# A helical minibinder for glutamyl-tRNA(Gln) amidotransferase subunit E

Target, from the bacterial subunit: MPSEEQLQAELQAAMKAGDKLKLLVLRDVITAIKNLKVEKMVSSLGEADIAQILRKEANKRAEAAEFARQANRQDLIEKNVREKEILESYLPQQLSVEELEAAIRQIAQEVGGYQIGPVMSKLRERFAGRFDGKLASELVKKLAAQG

Starting binder: SIKSFLKKLLRLFEDIEEKFLERLGGDADEDPEDILNEGKSKMRKAERMVLKEAKESGMSEEEIEKMRKFMENFRKEDERELKNMVDEYKKKKS

Structure prediction before any mutation:
């Protein structure tokens, strides 16, 4: 269960171990946390918010690794894959596309439709850190169109 | 707006922290406590500068006080982080 306190402890552990890559990745996460606190005007974030931040940061590395593969940059592939693994180590396993679609259908039945706001709110509540937010919103729109 | 001033402070703190890390890992002759004290001083100066700009922009006293609480919390957290980094550096200097 990711918490801000846990991530601060992991930052200190990375400093002690001399793990520069982990240190820089964790500092990126802490920066994202601070920016979200300002956006929401809150002094603390719940575990769901932190988990979704970690998932977003991990997905950035997956995208960067794919770009690096297209550019044939093995060094950047390895860096981004390693950073993604670090971020994912704090998260439960990501839902498969099939599992995410089933969850969206279940939630849509519960909220009375495929309205993007209510469905995404329930997804974050139940599955924080287990799905790509962009993919989920695309799936909600696709399923809404199928009627 | 209160969010824009707070985001400015966060960017200033990030810049201070980046330079702090470069100095702490750099020349072996620099006293890590001096690096820490300079970082803390720069963060307090940034806080004062942002507060002054907010007051000059005409923000209400209620908004200023709310912003001050956020700024103080961010500064205390970041100062604690800097101190932890210096403490780990000094443990390696036996």
């Amino acid at each position: 269960m990711p918490s801000e306190e846990q991530l601060q402890a992991e930052l200190q552990a990375a400093m002690k171990a001399g793990d520069k890559l982990k240190l820089l990745v964790l500092r990126d996460v802490i920066t994202a946390i601070k920016n979200l606190k300002v956006e929401k005007m809150v002094s603390s974030l719940g575990e769901a918010d932190i988990a979704q931040i970690l998932r977003k940061e991990a997905n950035k590395r997956a995208e960067a690794a794919e770009f690096a593969r297209q550019a044939n940059r093995q060094d950047l592939i390895e860096k981004n894959v390693r950073e993604k693994e670090i971020l994912e180590s704090y998260l439960p396993q990501q839902l498969s596309v099939e599992e995410l679609e089933a969850a969206i259908r279940q939630i849509a039945q519960e909220v009375g439709g495929y309205q993007i706001g209510p469905v995404m709110s329930k997804l974050r509540e139940r599955f924080a850190g287990r799905f790509d937010g962009k993919l989920a919103s695309e799936l909600v729109k696709k399923l809404a169109a199928q009627g | 707006s209160i969010k824009s001033f707070l985001k400015k402070l966060l960017r200033l703190f990030e810049d201070i922290e980046e330079k702090f890390l470069e100095r702490l890992g750099g020349d072996a002759d620099e006293d890590p406590e001096d690096i820490l004290n300079e970082g803390k001083s720069k963060m307090r100066k940034a806080e004062r500068m942002v507060l002054k700009e907010a007051k000059e922009s005409g923000m209400s006293e209620e908004e200023i006080e709310k912003m001050r609480k956020f700024m103080e919390n961010f500064r205390k957290e970041d100062e604690r982080e800097l101190k932890n980094m210096v403490d780990e550096y000094k443990k390696k200097k036996s």

The target site is mostly helical. At one end, V38, M41 and V42 form a nonpolar patch. R27 and K34 bring positive charge to the middle, and L11, Q12, M15 and K16 lie beyond. The binder faces this surface with helices 1 and 3.

All structures and outcomes here are computed, and none has been checked by experiment. Each variant is compared with the working design, the best one so far.

## Helix 1 along V38 and R27

With K3->L + L21->F + K92->H, the binder is predicted to bind far less readily. Binder K3 lies against target V38, E39 and M41 and hydrogen-bonds to the E39 backbone, whereas leucine keeps only V38. F21 gains contact with target R27, and H92 retains a backbone hydrogen bond to target K16. Losing the lysine's reach and polar tip is a plausible cost.

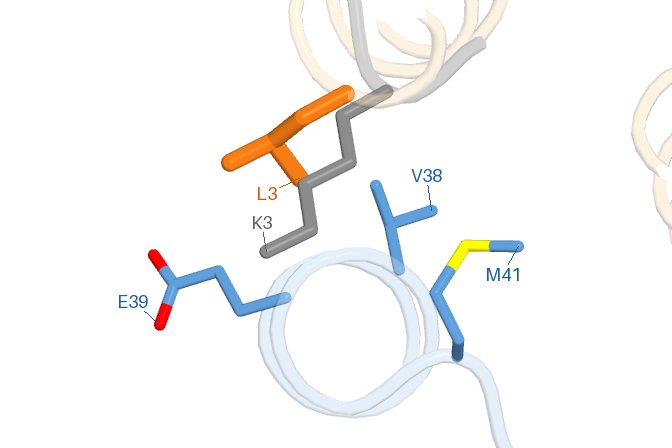
K3->L beside target V38, E39 and M41, with the old side chain gray, the new one orange and target residues blue. In every panel, a dashed line is a polar contact in that particular model; the description keeps to bonds found in a majority of the models.

For E17->Q + L21->N + N84->D, modelled binding stays about level. Q17 gives up a salt bridge to target R27, and N21, like the leucine, only grazes that arginine. D84 gains a hydrogen bond to target Q12 and contact with M15. Either the bridge matters little or these gains offset it.

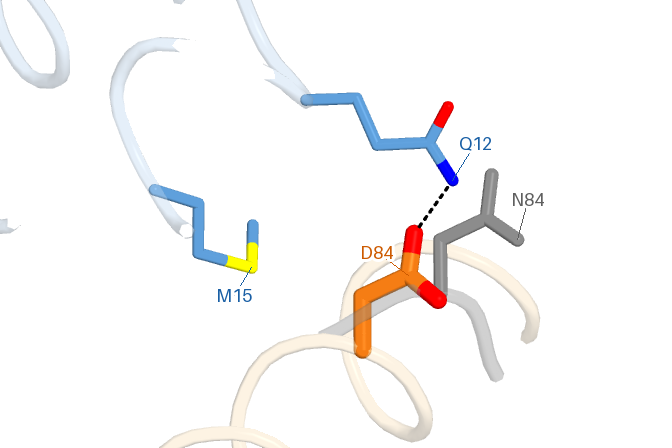
N84->D with target Q12 and M15.

Predicted binding under K7->G + L10->A + E77->D is severely impaired. Glycine loses K7's salt bridge to target E39 and most of its contact with V38. Alanine cannot fill L10's place against target K34 and N35. D77 withdraws from the like-charged target E4, but any relief seems outweighed by the stripped face of helix 1.

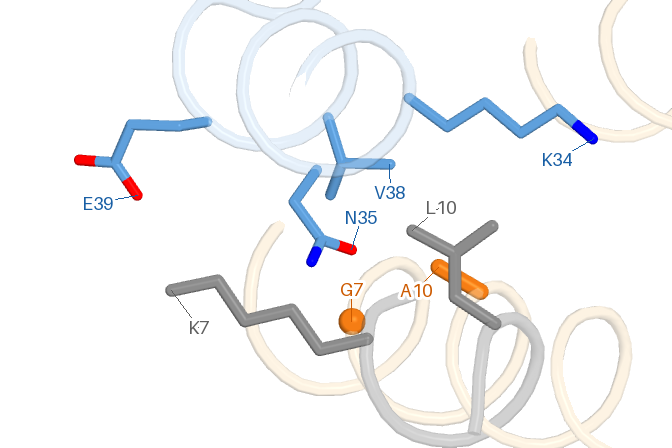
L10->A and K7->G with target K34, N35, V38 and E39.

L6->I + K66->R + N84->E lowers predicted affinity. Binder L6 touches both target V38 and M41, while isoleucine, branching closer to the backbone, reaches only V38. R66 also loosens from M41. Although E84 hydrogen-bonds to target Q12, the thinner cover over M41 may count for more.

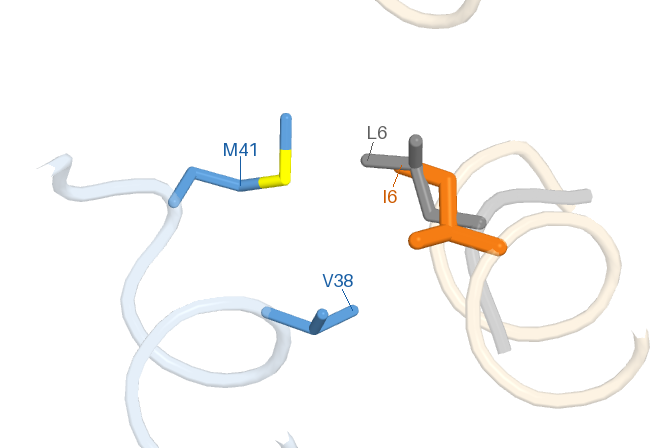
L6->I with target V38 and M41.

## The phenylalanines of helix 3

Carrying E17->G + F74->I + E77->D, the binder is expected to bind much as before. The F74 ring rests against target K34, K37 and V38, and isoleucine only brushes V38. The bridge from position 17 to target R27 goes, as does the repulsion between position 77 and target E4. New polar bonds from binder E81 to target Q8 and K34 may compensate.

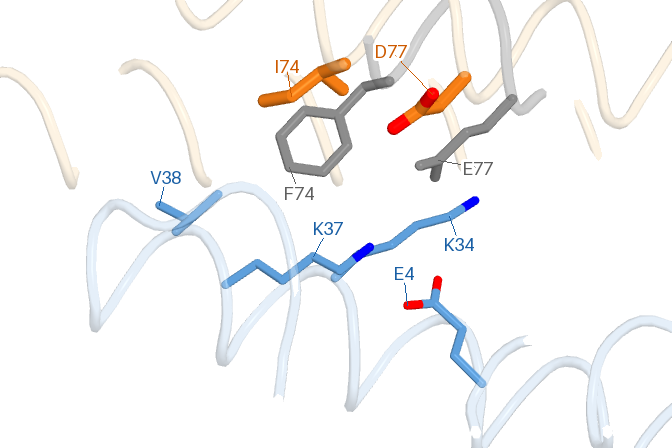
F74->I and E77->D with target E4, K34, K37 and V38.

With E14->T + F70->L + E88->L, computed binding deteriorates sharply. Binder F70 covers target M41 and V42, but leucine scarcely reaches M41. T14 drops a faint contact with target T31, and L88 trades target K16 for Q12 while keeping M15. The missing ring is a likely cause, though it is not tested alone.

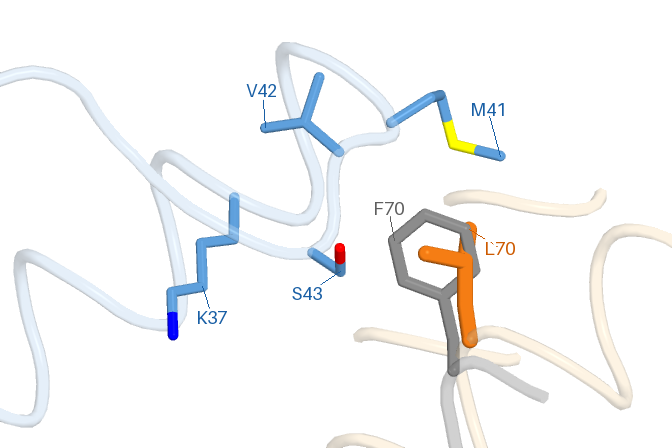
F70->L with target K37, M41, V42 and S43.

## Around target K34 and R27

Binding under L6->A + L10->Y + E81->K is predicted to be much weaker. No reliable bound arrangement emerges, so the new contacts are unknown. Alanine presumably leaves a gap at target V38 and M41, tyrosine may crowd K34 and N35, and lysine puts positive charge where binder E81 pairs with target R27.

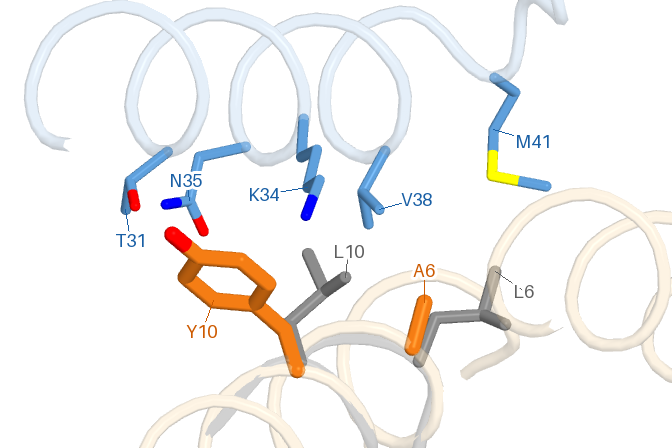
L10->Y and L6->A, laid onto the earlier design's pose, with target T31, K34, N35, V38 and M41.

E14->G + K42->S + D78->Q is about neutral for predicted affinity. Binder position 14 is marginal to the interface, and position 42, in helix 2, lies outside it. Q78 replaces a salt bridge to target K34 with a hydrogen bond, while binder E81 forms its own bridge to that lysine, apparently preserving the charge pairing.

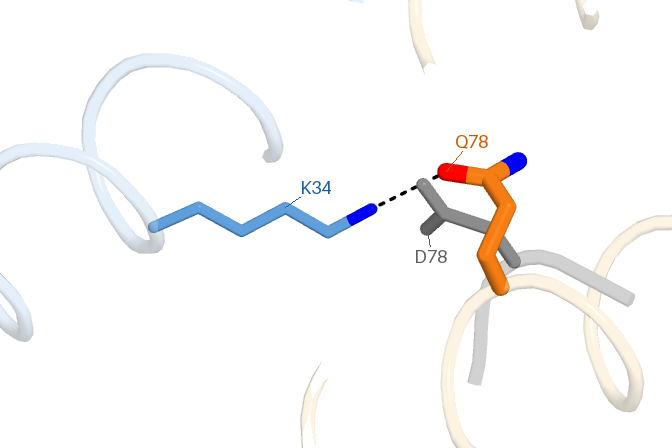
D78->Q with target K34.

Given L10->A + K66->M + E88->D, the binder is modelled to bind far less readily. A10 again surrenders the leucine's contact with target K34 and most of that with N35. M66 leaves target M41, D88 leaves M15 and K16, and the binder shifts on the site. The recurrence of A10 in a large decline suggests that this position needs bulk.

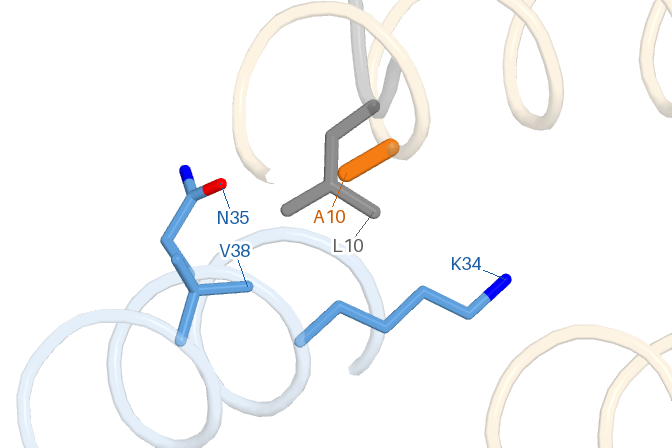
L10->A with target K34, N35 and V38.

For E17->R + E81->G + N84->R, predicted binding worsens. Both glutamates form salt bridges with target R27. Now R17 confronts it with a like charge, and G81 abandons both R27 and L11. R84 settles against target Q12, which seems too little to repay the lost charge complementarity.

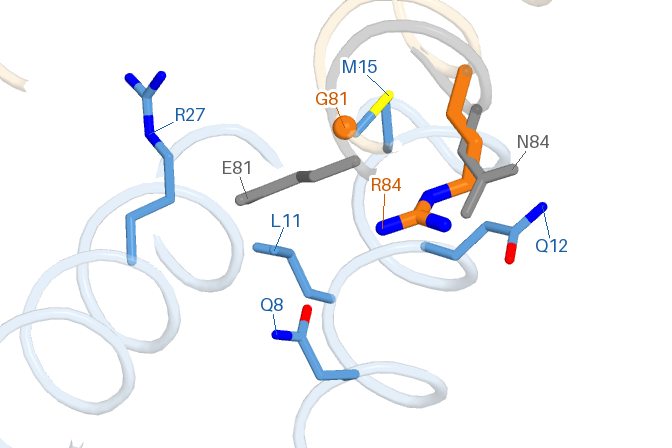
N84->R and E81->G with target Q8, L11, Q12, M15 and R27.

## Along the length of both helices

Under K7->F + G25->E + E88->A, predicted binding improves. F7 gives up the salt bridge to target E39 but lays its ring against N35 and V38. E25 reaches target M15, which the glycine does not, and A88 keeps contact with M15 and K16. Broader nonpolar burial may explain the gain, though no swap can claim it alone. All three enter the working design.

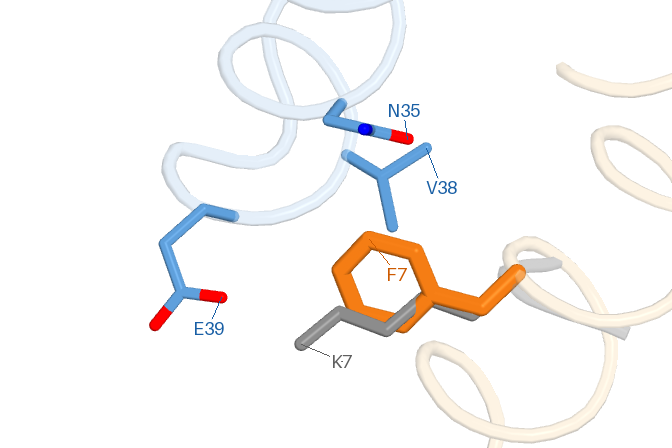
K7->F with target N35, V38 and E39.

L21->E + D78->Y + E81->D leaves computed affinity about the same. Y78 leans on target K34 in place of a salt bridge, and the shorter D81 loses the glutamate's bonds to target Q8 and K34. E21 exchanges contact with target M15 for a salt bridge to R27, which may balance those losses.

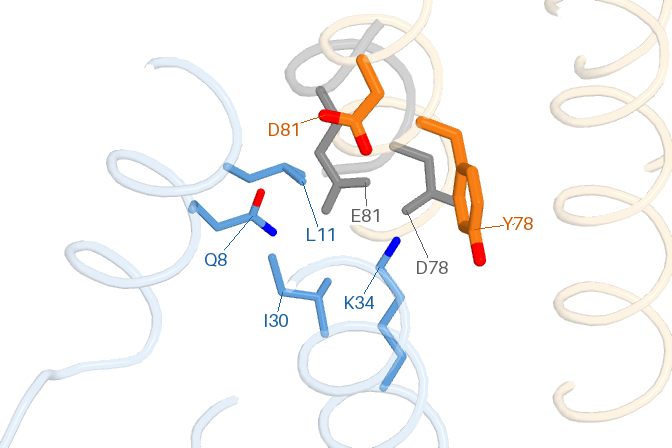
E81->D and D78->Y with target Q8, L11, I30 and K34.

After I2->V + D29->E + V86->L, the binder is expected to bind about as readily. Valine retreats from target M41, which isoleucine touches, so this terminal contact appears to tolerate trimming. Binder positions 29 and 86 have no lasting target contact before or after.

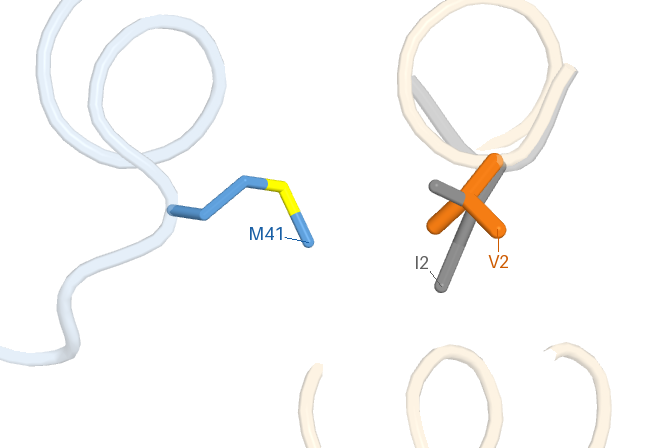
I2->V with target M41.

## The side bearing target M15 and R27

With E18->D + A88->G + K93->M, modelled binding strengthens. D18 makes a salt bridge to target R27, which the longer glutamate only skims. G88 has lighter contact with target M15 and K16 than alanine, and M93, like the lysine, stays off the target. Nearby, binder L21 gains target L23 and binder M85 gains L11. The bridge and this closer fit may both contribute, and all three swaps are carried forward.

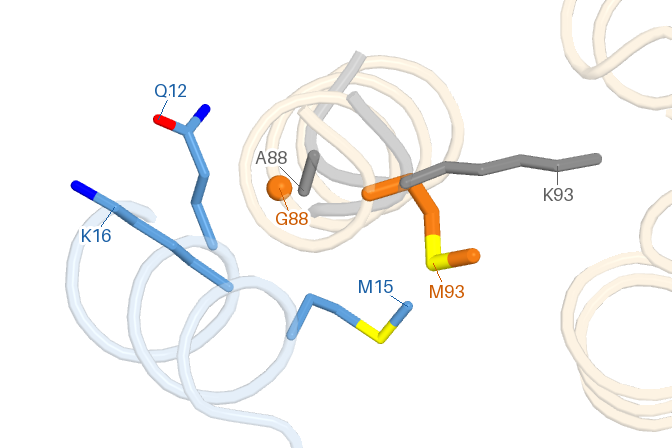
A88->G and K93->M with target Q12, M15 and K16.

Predicted binding under E63->Q + K91->E + K92->Y is essentially preserved. E91 trades a hydrogen bond to target Q12 for a salt bridge to K16. Y92 adds target A17 to the lysine's contacts with K16 and G18, and binder position 63 stays clear of the target. The contacts do not explain why these additions bring no gain.

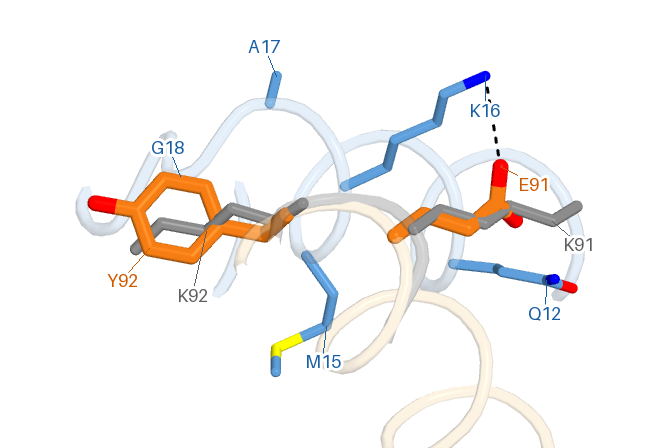
K92->Y and K91->E with target Q12, M15, K16, A17 and G18.

E17->P + E81->F + Y89->W reduces predicted affinity. F81 spreads across target L11, M15, L23 and R27 but forfeits the salt bridge to K34. W89 loses the tyrosine's contact with target M15. P17 drops the bridge to target R27 and may distort helix 1, since proline lacks a backbone amide hydrogen.

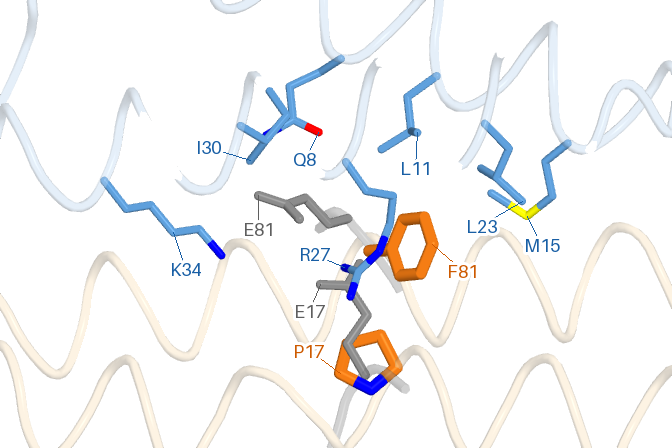
E81->F and E17->P with target Q8, L11, M15, L23, R27, I30 and K34.

## The interface as a whole

The best design combines K7->F + E18->D + G25->E + E88->G + K93->M. It is predicted to bind better than the starting binder, with a confidently modelled interface in which binder E25 now pairs with target K20.

Its sequence: SIKSFLFKLLRLFEDIEDKFLERLEGDADEDPEDILNEGKSKMRKAERMVLKEAKESGMSEEEIEKMRKFMENFRKEDERELKNMVDGYKKKMS

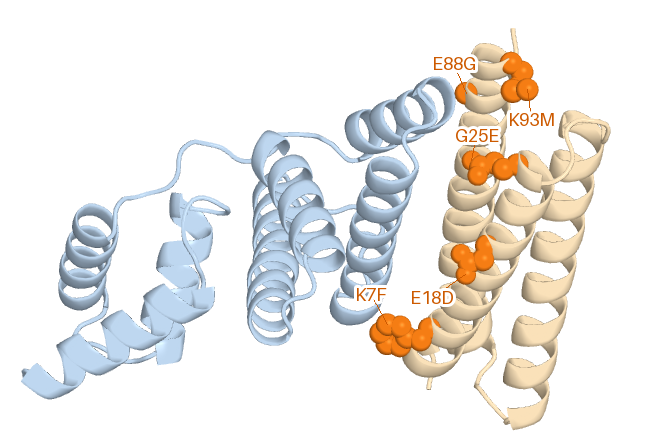
The whole final complex, with the target pale blue, the binder pale orange and side chains that differ from the start as orange spheres.

Because swaps come in groups, each preference is an inference. The predictions favor full nonpolar cover from target K34 to V42, with leucine at binder positions 6 and 10, phenylalanine at 7 and 70, and the long K3 reaching the target's E39 backbone. Binder I2 and F74 appear more forgiving.

They also favor acidic partners for target R27 and K34, supplied by binder E17, D18, D78 and E81. Some of these bridges can go when others remain or form, but position 81 fares best as an acid. Near target M15, the favored design uses binder L21, M85 and Y89 for nonpolar contact, with a small residue at 88.

The predictions argue against shrinking L6, L10 or F70, placing positive charge opposite target R27, and putting proline within helix 1.